# Reshaping a nanobody against a PqqD family protein

The surface our nanobody covered on its target, a bacterial PqqD family protein, was a stretch of strands rich in aromatic and aliphatic side chains, bordered by a helix. Everything said here about structures and binding came from computational prediction rather than measurement.

Here was the target: MEVNLNPTEARVNIPGDVLFHELDGEAVLLNLQTGKYFGLDPMGTRIWQYLVEYGSPGTVYNKLLEEYDVDAERLRADLLALVDQLEAHGLIRLDPSLDNHESKA

And here was the starting nanobody: QVQLQESGGGLVQAGGSLRLSCAASGQTDNIISMGWFRQAPGKEREFVALIFSKDPTAYYADSVQGRFTISRDNAETTVYLQMNSLKPEDTAVYYCAAYDSSSSEYFDFLDYWGQGTQVTVSS

We counted residues sequentially along each chain, without antibody numbering. The binder's first two loops, CDR1 and CDR2, lay over target strand residues including Leu19, His21, Val28 and Tyr37. Its third loop, CDR3, ran along the target from Gly35 to Asp41 and reached the helix. Each mutant was compared with the best design at that point, the parent sequence.

## Ile32Asn and Leu110Glu

The prediction for Ile32Asn with Leu110Glu was improved binding relative to the start. In CDR1, isoleucine had rested against the target's Leu23, Val28 and Tyr37. Asparagine kept only Tyr37, but added a hydrogen bond, as an amide beside a tyrosine can. Binder position 110 had no lasting contact either way. Neither mutation was tested alone, and both were carried forward.

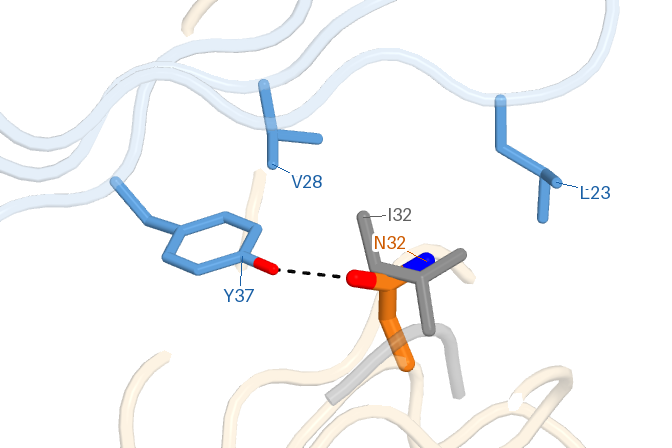
Ile32Asn beside target Leu23, Val28 and Tyr37, with the old side chain gray, the new one orange and target residues blue. Dashes in these pictures mark polar contacts in a single prediction; the text counts only contacts that most of the models share.

## Tyr99Met

Tyr99Met was expected to weaken binding greatly. This CDR3 tyrosine had touched the target's Leu30, Gly35 and Tyr37 and hydrogen-bonded to the Gly35 backbone. With methionine, the binder could not be placed reliably. Presumably a flexible chain could not stand in for a flat ring and its hydroxyl.

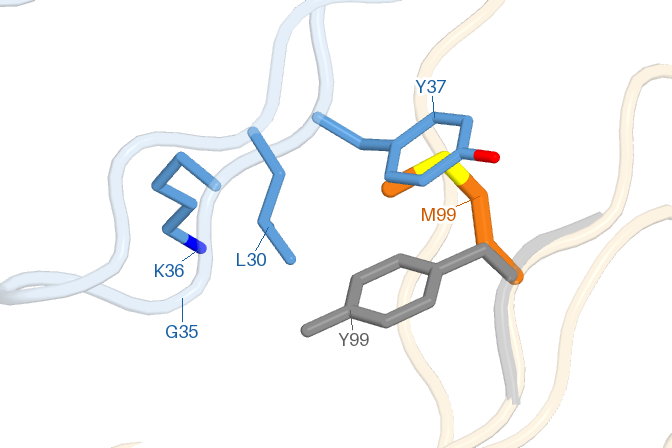
Tyr99Met, laid onto the parent's pose, near target Leu30, Gly35 and Tyr37.

## Tyr59Thr

By the model's reckoning, Tyr59Thr made a weaker binder than the parent sequence. The CDR2 tyrosine had lain against the target's Leu19 and His21, with hydrogen bonds to His21 and the Phe20 backbone. Threonine reached only Leu19, and a small, partly polar side chain may have been a poor partner for that leucine.

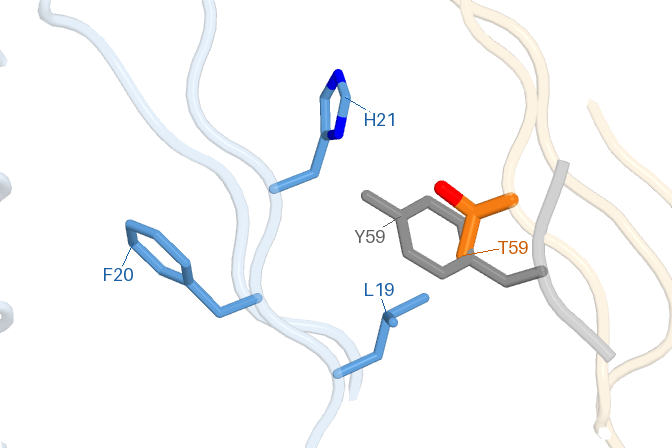
Tyr59Thr with target Leu19, Phe20 and His21.

## Tyr99Met, Phe107Asp and Asp108Glu

Predicted binding after Tyr99Met, Phe107Asp and Asp108Glu was sharply reduced, and no trustworthy pose emerged. The binder's Phe107 had contacted target Phe38, Gln85 and His89, while its Asp108 had no regular partner. Tyr99Met had done comparable damage alone, so we learned little about the other two mutations.

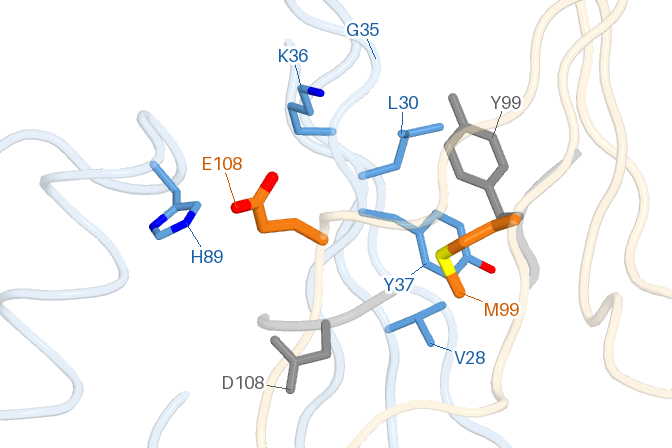
Tyr99Met and Asp108Glu, laid onto the parent's pose, near target Gly35, Tyr37 and His89.

## Asp111Leu

For Asp111Leu, the computed verdict was weakened binding. The CDR3 aspartate had formed a salt bridge with the target's Lys36, which uncharged leucine could not do. Leucine settled against target Tyr37, the pose shifted, and the binder's Asn32 and Asp55 lost hydrogen bonds. The charge pair had probably helped hold the binder in register.

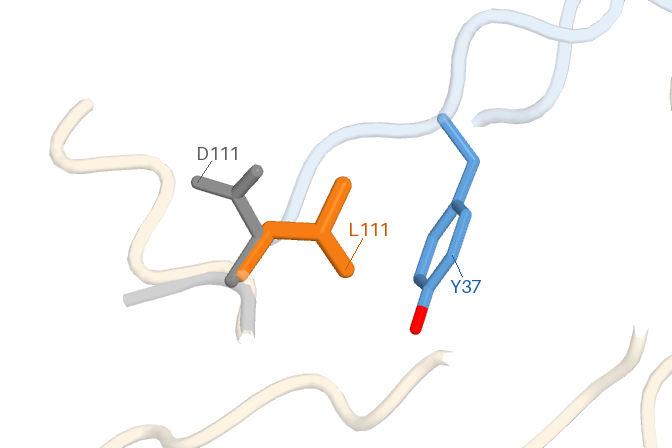
Asp111Leu beside target Tyr37, with the old binder laid onto the new pose.

## Tyr59Val, Tyr106Trp and Asp108Glu

Together, Tyr59Val, Tyr106Trp and Asp108Glu were expected to improve binding. Valine kept only the contact with target Leu19. The binder's Tyr106 had lain along target Gly39, Leu40 and Asp41, whereas tryptophan met the helix at Leu82 and Gln85. The backbone hydrogen bond with target Gly39 passed from binder position 106 to Phe107, and the longer glutamate reached target Phe38. We could not apportion the credit, and all three entered the parent sequence.

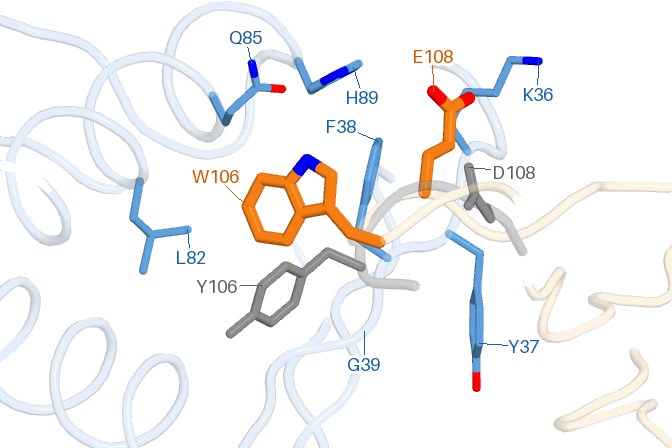
Tyr106Trp and Asp108Glu with target Phe38, Gly39, Leu82 and Gln85.

## Val59Tyr, Tyr99Met and Phe109Gly

The model judged the Val59Tyr, Tyr99Met and Phe109Gly mutant a far weaker binder. The restored tyrosine touched only target Leu19, and methionine lacked the hydrogen bond to target Gly35. The binder's Phe109 had covered target Tyr37, Phe38 and Gly39 and paired with the Tyr37 backbone, but glycine merely grazed Tyr37. Removing two rings plausibly loosened CDR3 from this strand.

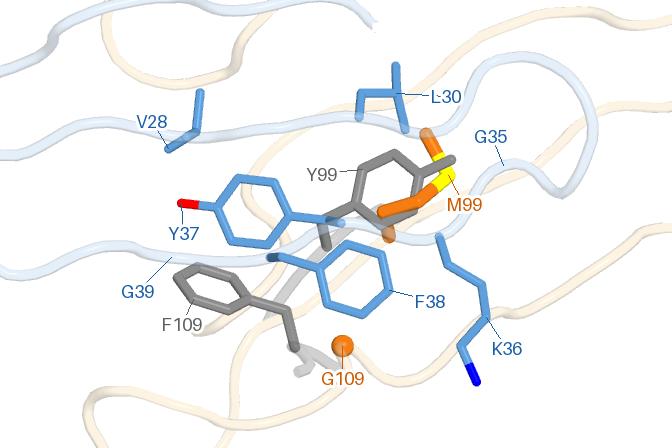
Tyr99Met and Phe109Gly along the target strand from Gly35 to Gly39.

## Ser33Val, Thr57Ser and Asp111Glu

After Ser33Val, Thr57Ser and Asp111Glu, modelled binding fell steeply. Valine, having no hydroxyl, gave up serine's hydrogen bond to target Tyr37, and the binder's smaller Ser57 scarcely reached target His21. Glutamate preserved the salt bridge with target Lys36, yet the pose shifted. Keeping that charge was evidently not enough, though no single mutation could be blamed.

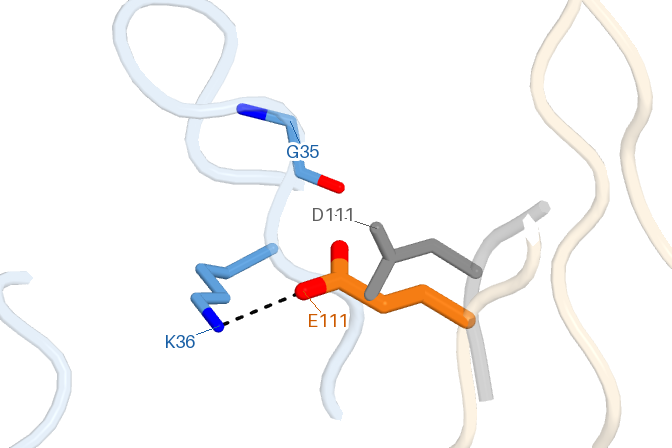
Asp111Glu near target Gly35 and Lys36.

## Ser33Thr, Leu50Lys and Phe52Trp

The prediction for Ser33Thr, Leu50Lys and Phe52Trp was greatly weakened binding, with no dependable placement. In the parent sequence, Ser33 had bonded to target Tyr37, Leu50 had brushed target Leu30 and Tyr37, and Phe52 had sat against target His21 and Val28. Extra bulk and a charge may have been too much for this largely hydrophobic patch.

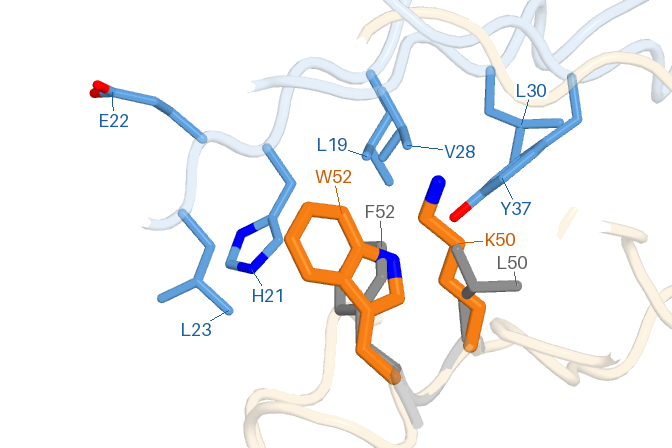
Phe52Trp and Leu50Lys, laid onto the parent's pose, near target His21, Val28, Leu30 and Tyr37.

## Asp111Leu in the newer parent sequence

This time, Asp111Leu was expected to weaken binding severely. Leucine again traded the salt bridge with target Lys36 for contact with Tyr37, while the binder's Asn32 and Ser33 stopped packing against that ring. In two backgrounds, then, a greasy contact seemed a poor exchange for the charge pair.

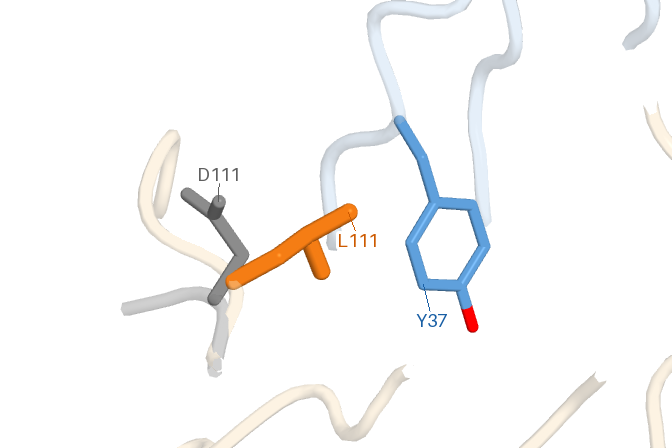
Asp111Leu and target Tyr37, with the old binder superimposed on the new pose.

## Phe109Leu

By the model's reckoning, the Phe109Leu mutant bound far more weakly. Yet leucine kept the backbone hydrogen bond with target Tyr37 and still touched Tyr37, Phe38 and Gly39, so its own contacts did not explain the drop. Elsewhere, the binder's Asn32 and Tyr99 each lost some packing, hinting that the ring had supported the surrounding fit.

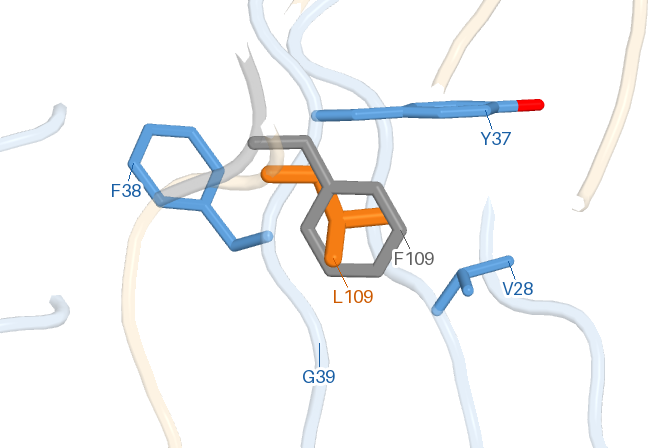
Phe109Leu against target Val28, Tyr37, Phe38 and Gly39.

## Ser33Asp, Phe52Leu and Asp55Gly

Computed binding after Ser33Asp, Phe52Leu and Asp55Gly was reduced. Aspartate retained serine's contacts with target Tyr37, although the binder's neighbouring Asn32 lost its own. Leucine no longer reached target Val28, and glycine surrendered the hydrogen bond to target His21. Several small losses may have added up.

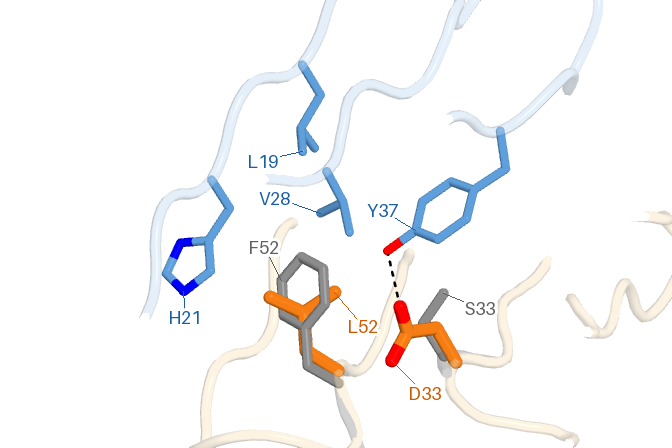
Phe52Leu and Ser33Asp with target His21, Val28 and Tyr37.

## Phe107Asp

For Phe107Asp alone, the prediction was weakened binding. The ring had nestled between the target's strand residues Phe38 and Leu40 and its Gln85, Leu86, His89 and Leu91, in and beyond the helix. Aspartate kept the backbone bond with target Gly39 but lost that packing, probably because a short, charged side chain suited the mostly hydrophobic groove poorly.

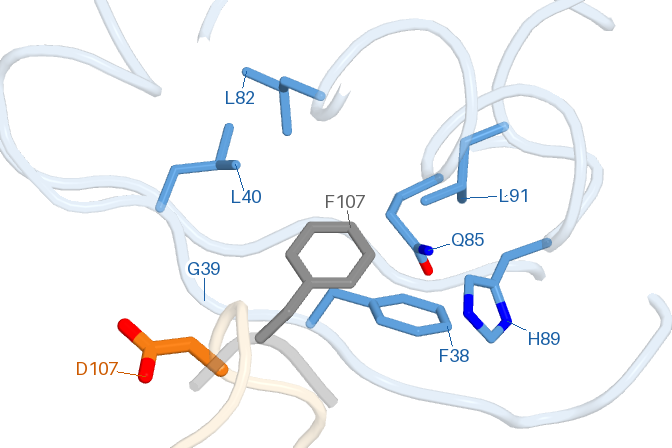
Phe107Asp among target Phe38, Leu40, Gln85, His89 and Leu91.

## Val59Tyr

Val59Tyr was expected to leave binding about as it was, so valine stayed. Tyrosine regained its hydrogen bonds to target His21 and the Phe20 backbone, to no apparent benefit. Both residues touched target Leu19. Since threonine had fared worse in an earlier parent, hydrophobic cover for that leucine may have mattered more than the bonds.

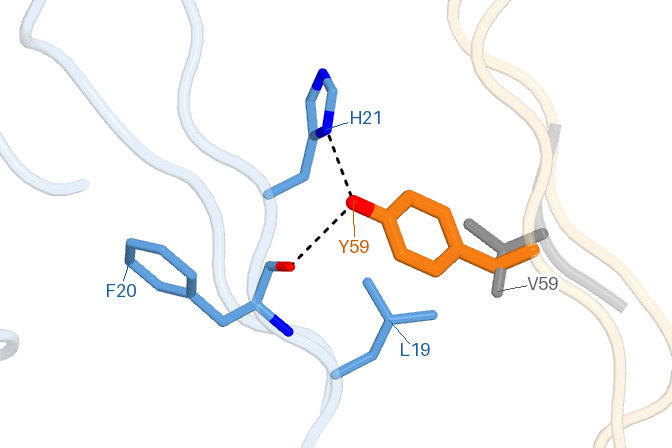
Val59Tyr with target Leu19, Phe20 and His21.

## Thr57Ile and Phe109Tyr

The model rated the Thr57Ile and Phe109Tyr mutant a weaker binder than the parent sequence. Isoleucine still met target His21, and tyrosine kept phenylalanine's contacts with target Tyr37, Phe38 and Gly39. The contacts offered no explanation, and either mutation could have been responsible.

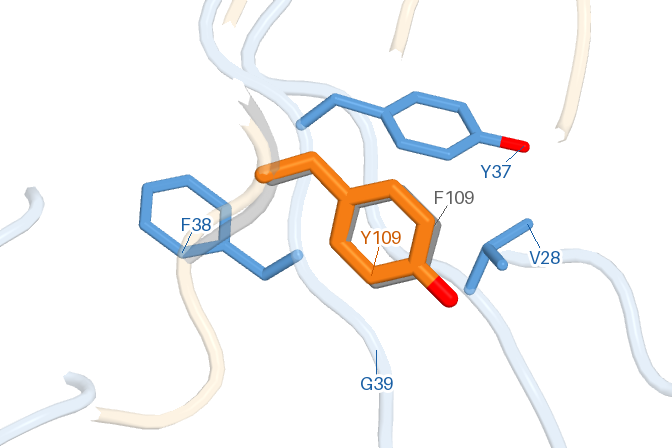
Phe109Tyr against target Val28, Tyr37, Phe38 and Gly39.

## Trp106Gly

Predicted binding after Trp106Gly was improved, and the mutation was kept. Tryptophan had leaned on the target's Leu82 and Gln85, whereas glycine only skimmed target Gly39, so contacts did not account for the gain. Perhaps glycine's flexible backbone let CDR3 settle with less strain.

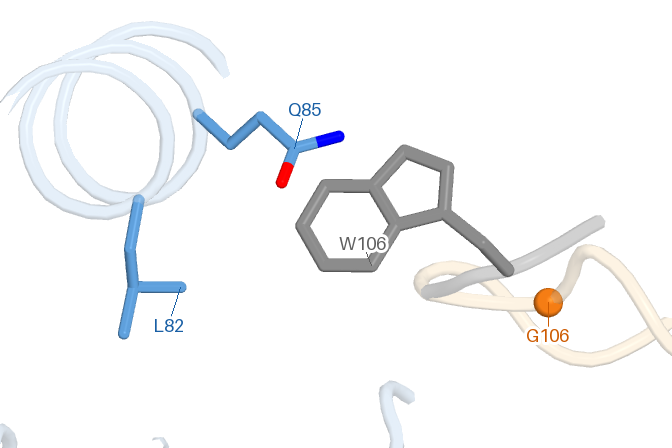
Trp106Gly near target Leu82 and Gln85.

## Val59Tyr, Tyr99Met and Ser102Leu

The computed verdict on Val59Tyr, Tyr99Met and Ser102Leu was much weaker binding, without a credible pose. The binder's Val59 had touched target Leu19, and its Ser102 had no stable contact. Given the earlier single mutants, the likeliest cause was losing the binder's Tyr99 and its hold on target Leu30, Gly35 and Tyr37.

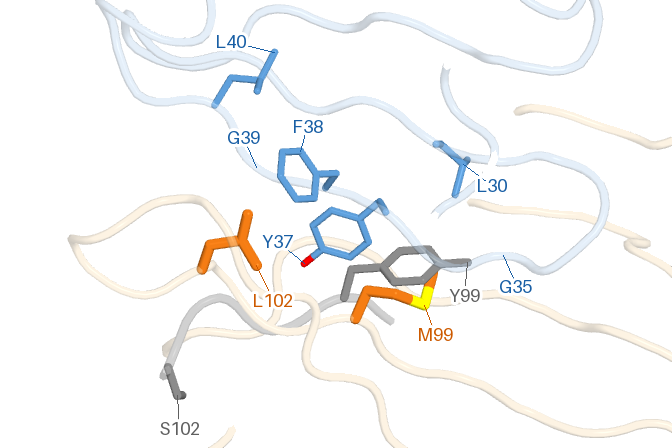
Tyr99Met and Ser102Leu, laid onto the parent's pose, near target Leu30, Gly35, Tyr37 and Phe38.

## What the target asked of a binder

The best design carried Ile32Asn, Tyr59Val, Tyr106Gly, Asp108Glu and Leu110Glu, and was predicted to bind far better than the start, with a confidently modelled interface.

Its sequence was: QVQLQESGGGLVQAGGSLRLSCAASGQTDNINSMGWFRQAPGKEREFVALIFSKDPTAVYADSVQGRFTISRDNAETTVYLQMNSLKPEDTAVYYCAAYDSSSSEGFEFEDYWGQGTQVTVSS

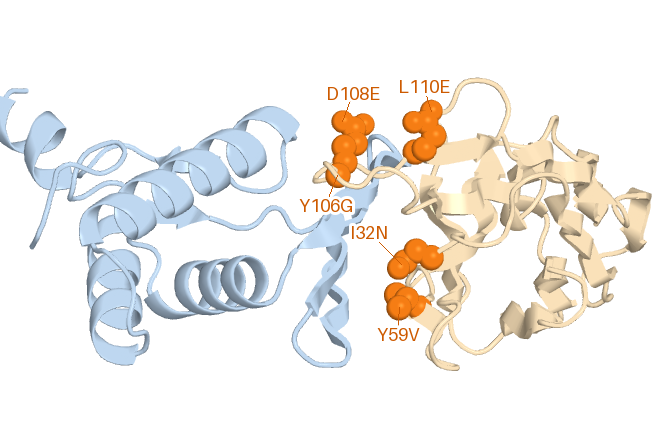
The final complex, with the target pale blue, the binder pale orange and side chains that differ from the start as orange spheres.

So what did the predictions favor? In the binder's CDR3, they favored three aromatic side chains: Tyr99 bonded to the target's Gly35 backbone, Phe109 along the strand from target Tyr37 to Gly39, and Phe107 between strand and helix. They also favored an acid at binder position 111 facing target Lys36, which the binder's Glu108 joined in the final design.

Less certainly, since these positions changed only in combinations, they favored the binder's small, polar Asn32 and Ser33 at target Tyr37, and its Phe52, Asp55 and Thr57 around target His21. Binder position 59 accepted valine or tyrosine, and position 106 needed no side chain.

The things to avoid were trading those three rings for aliphatic or charged residues, removing the acid at binder position 111, and probably crowding the strands with bulk and charge. More contacts alone did not guarantee better predicted binding.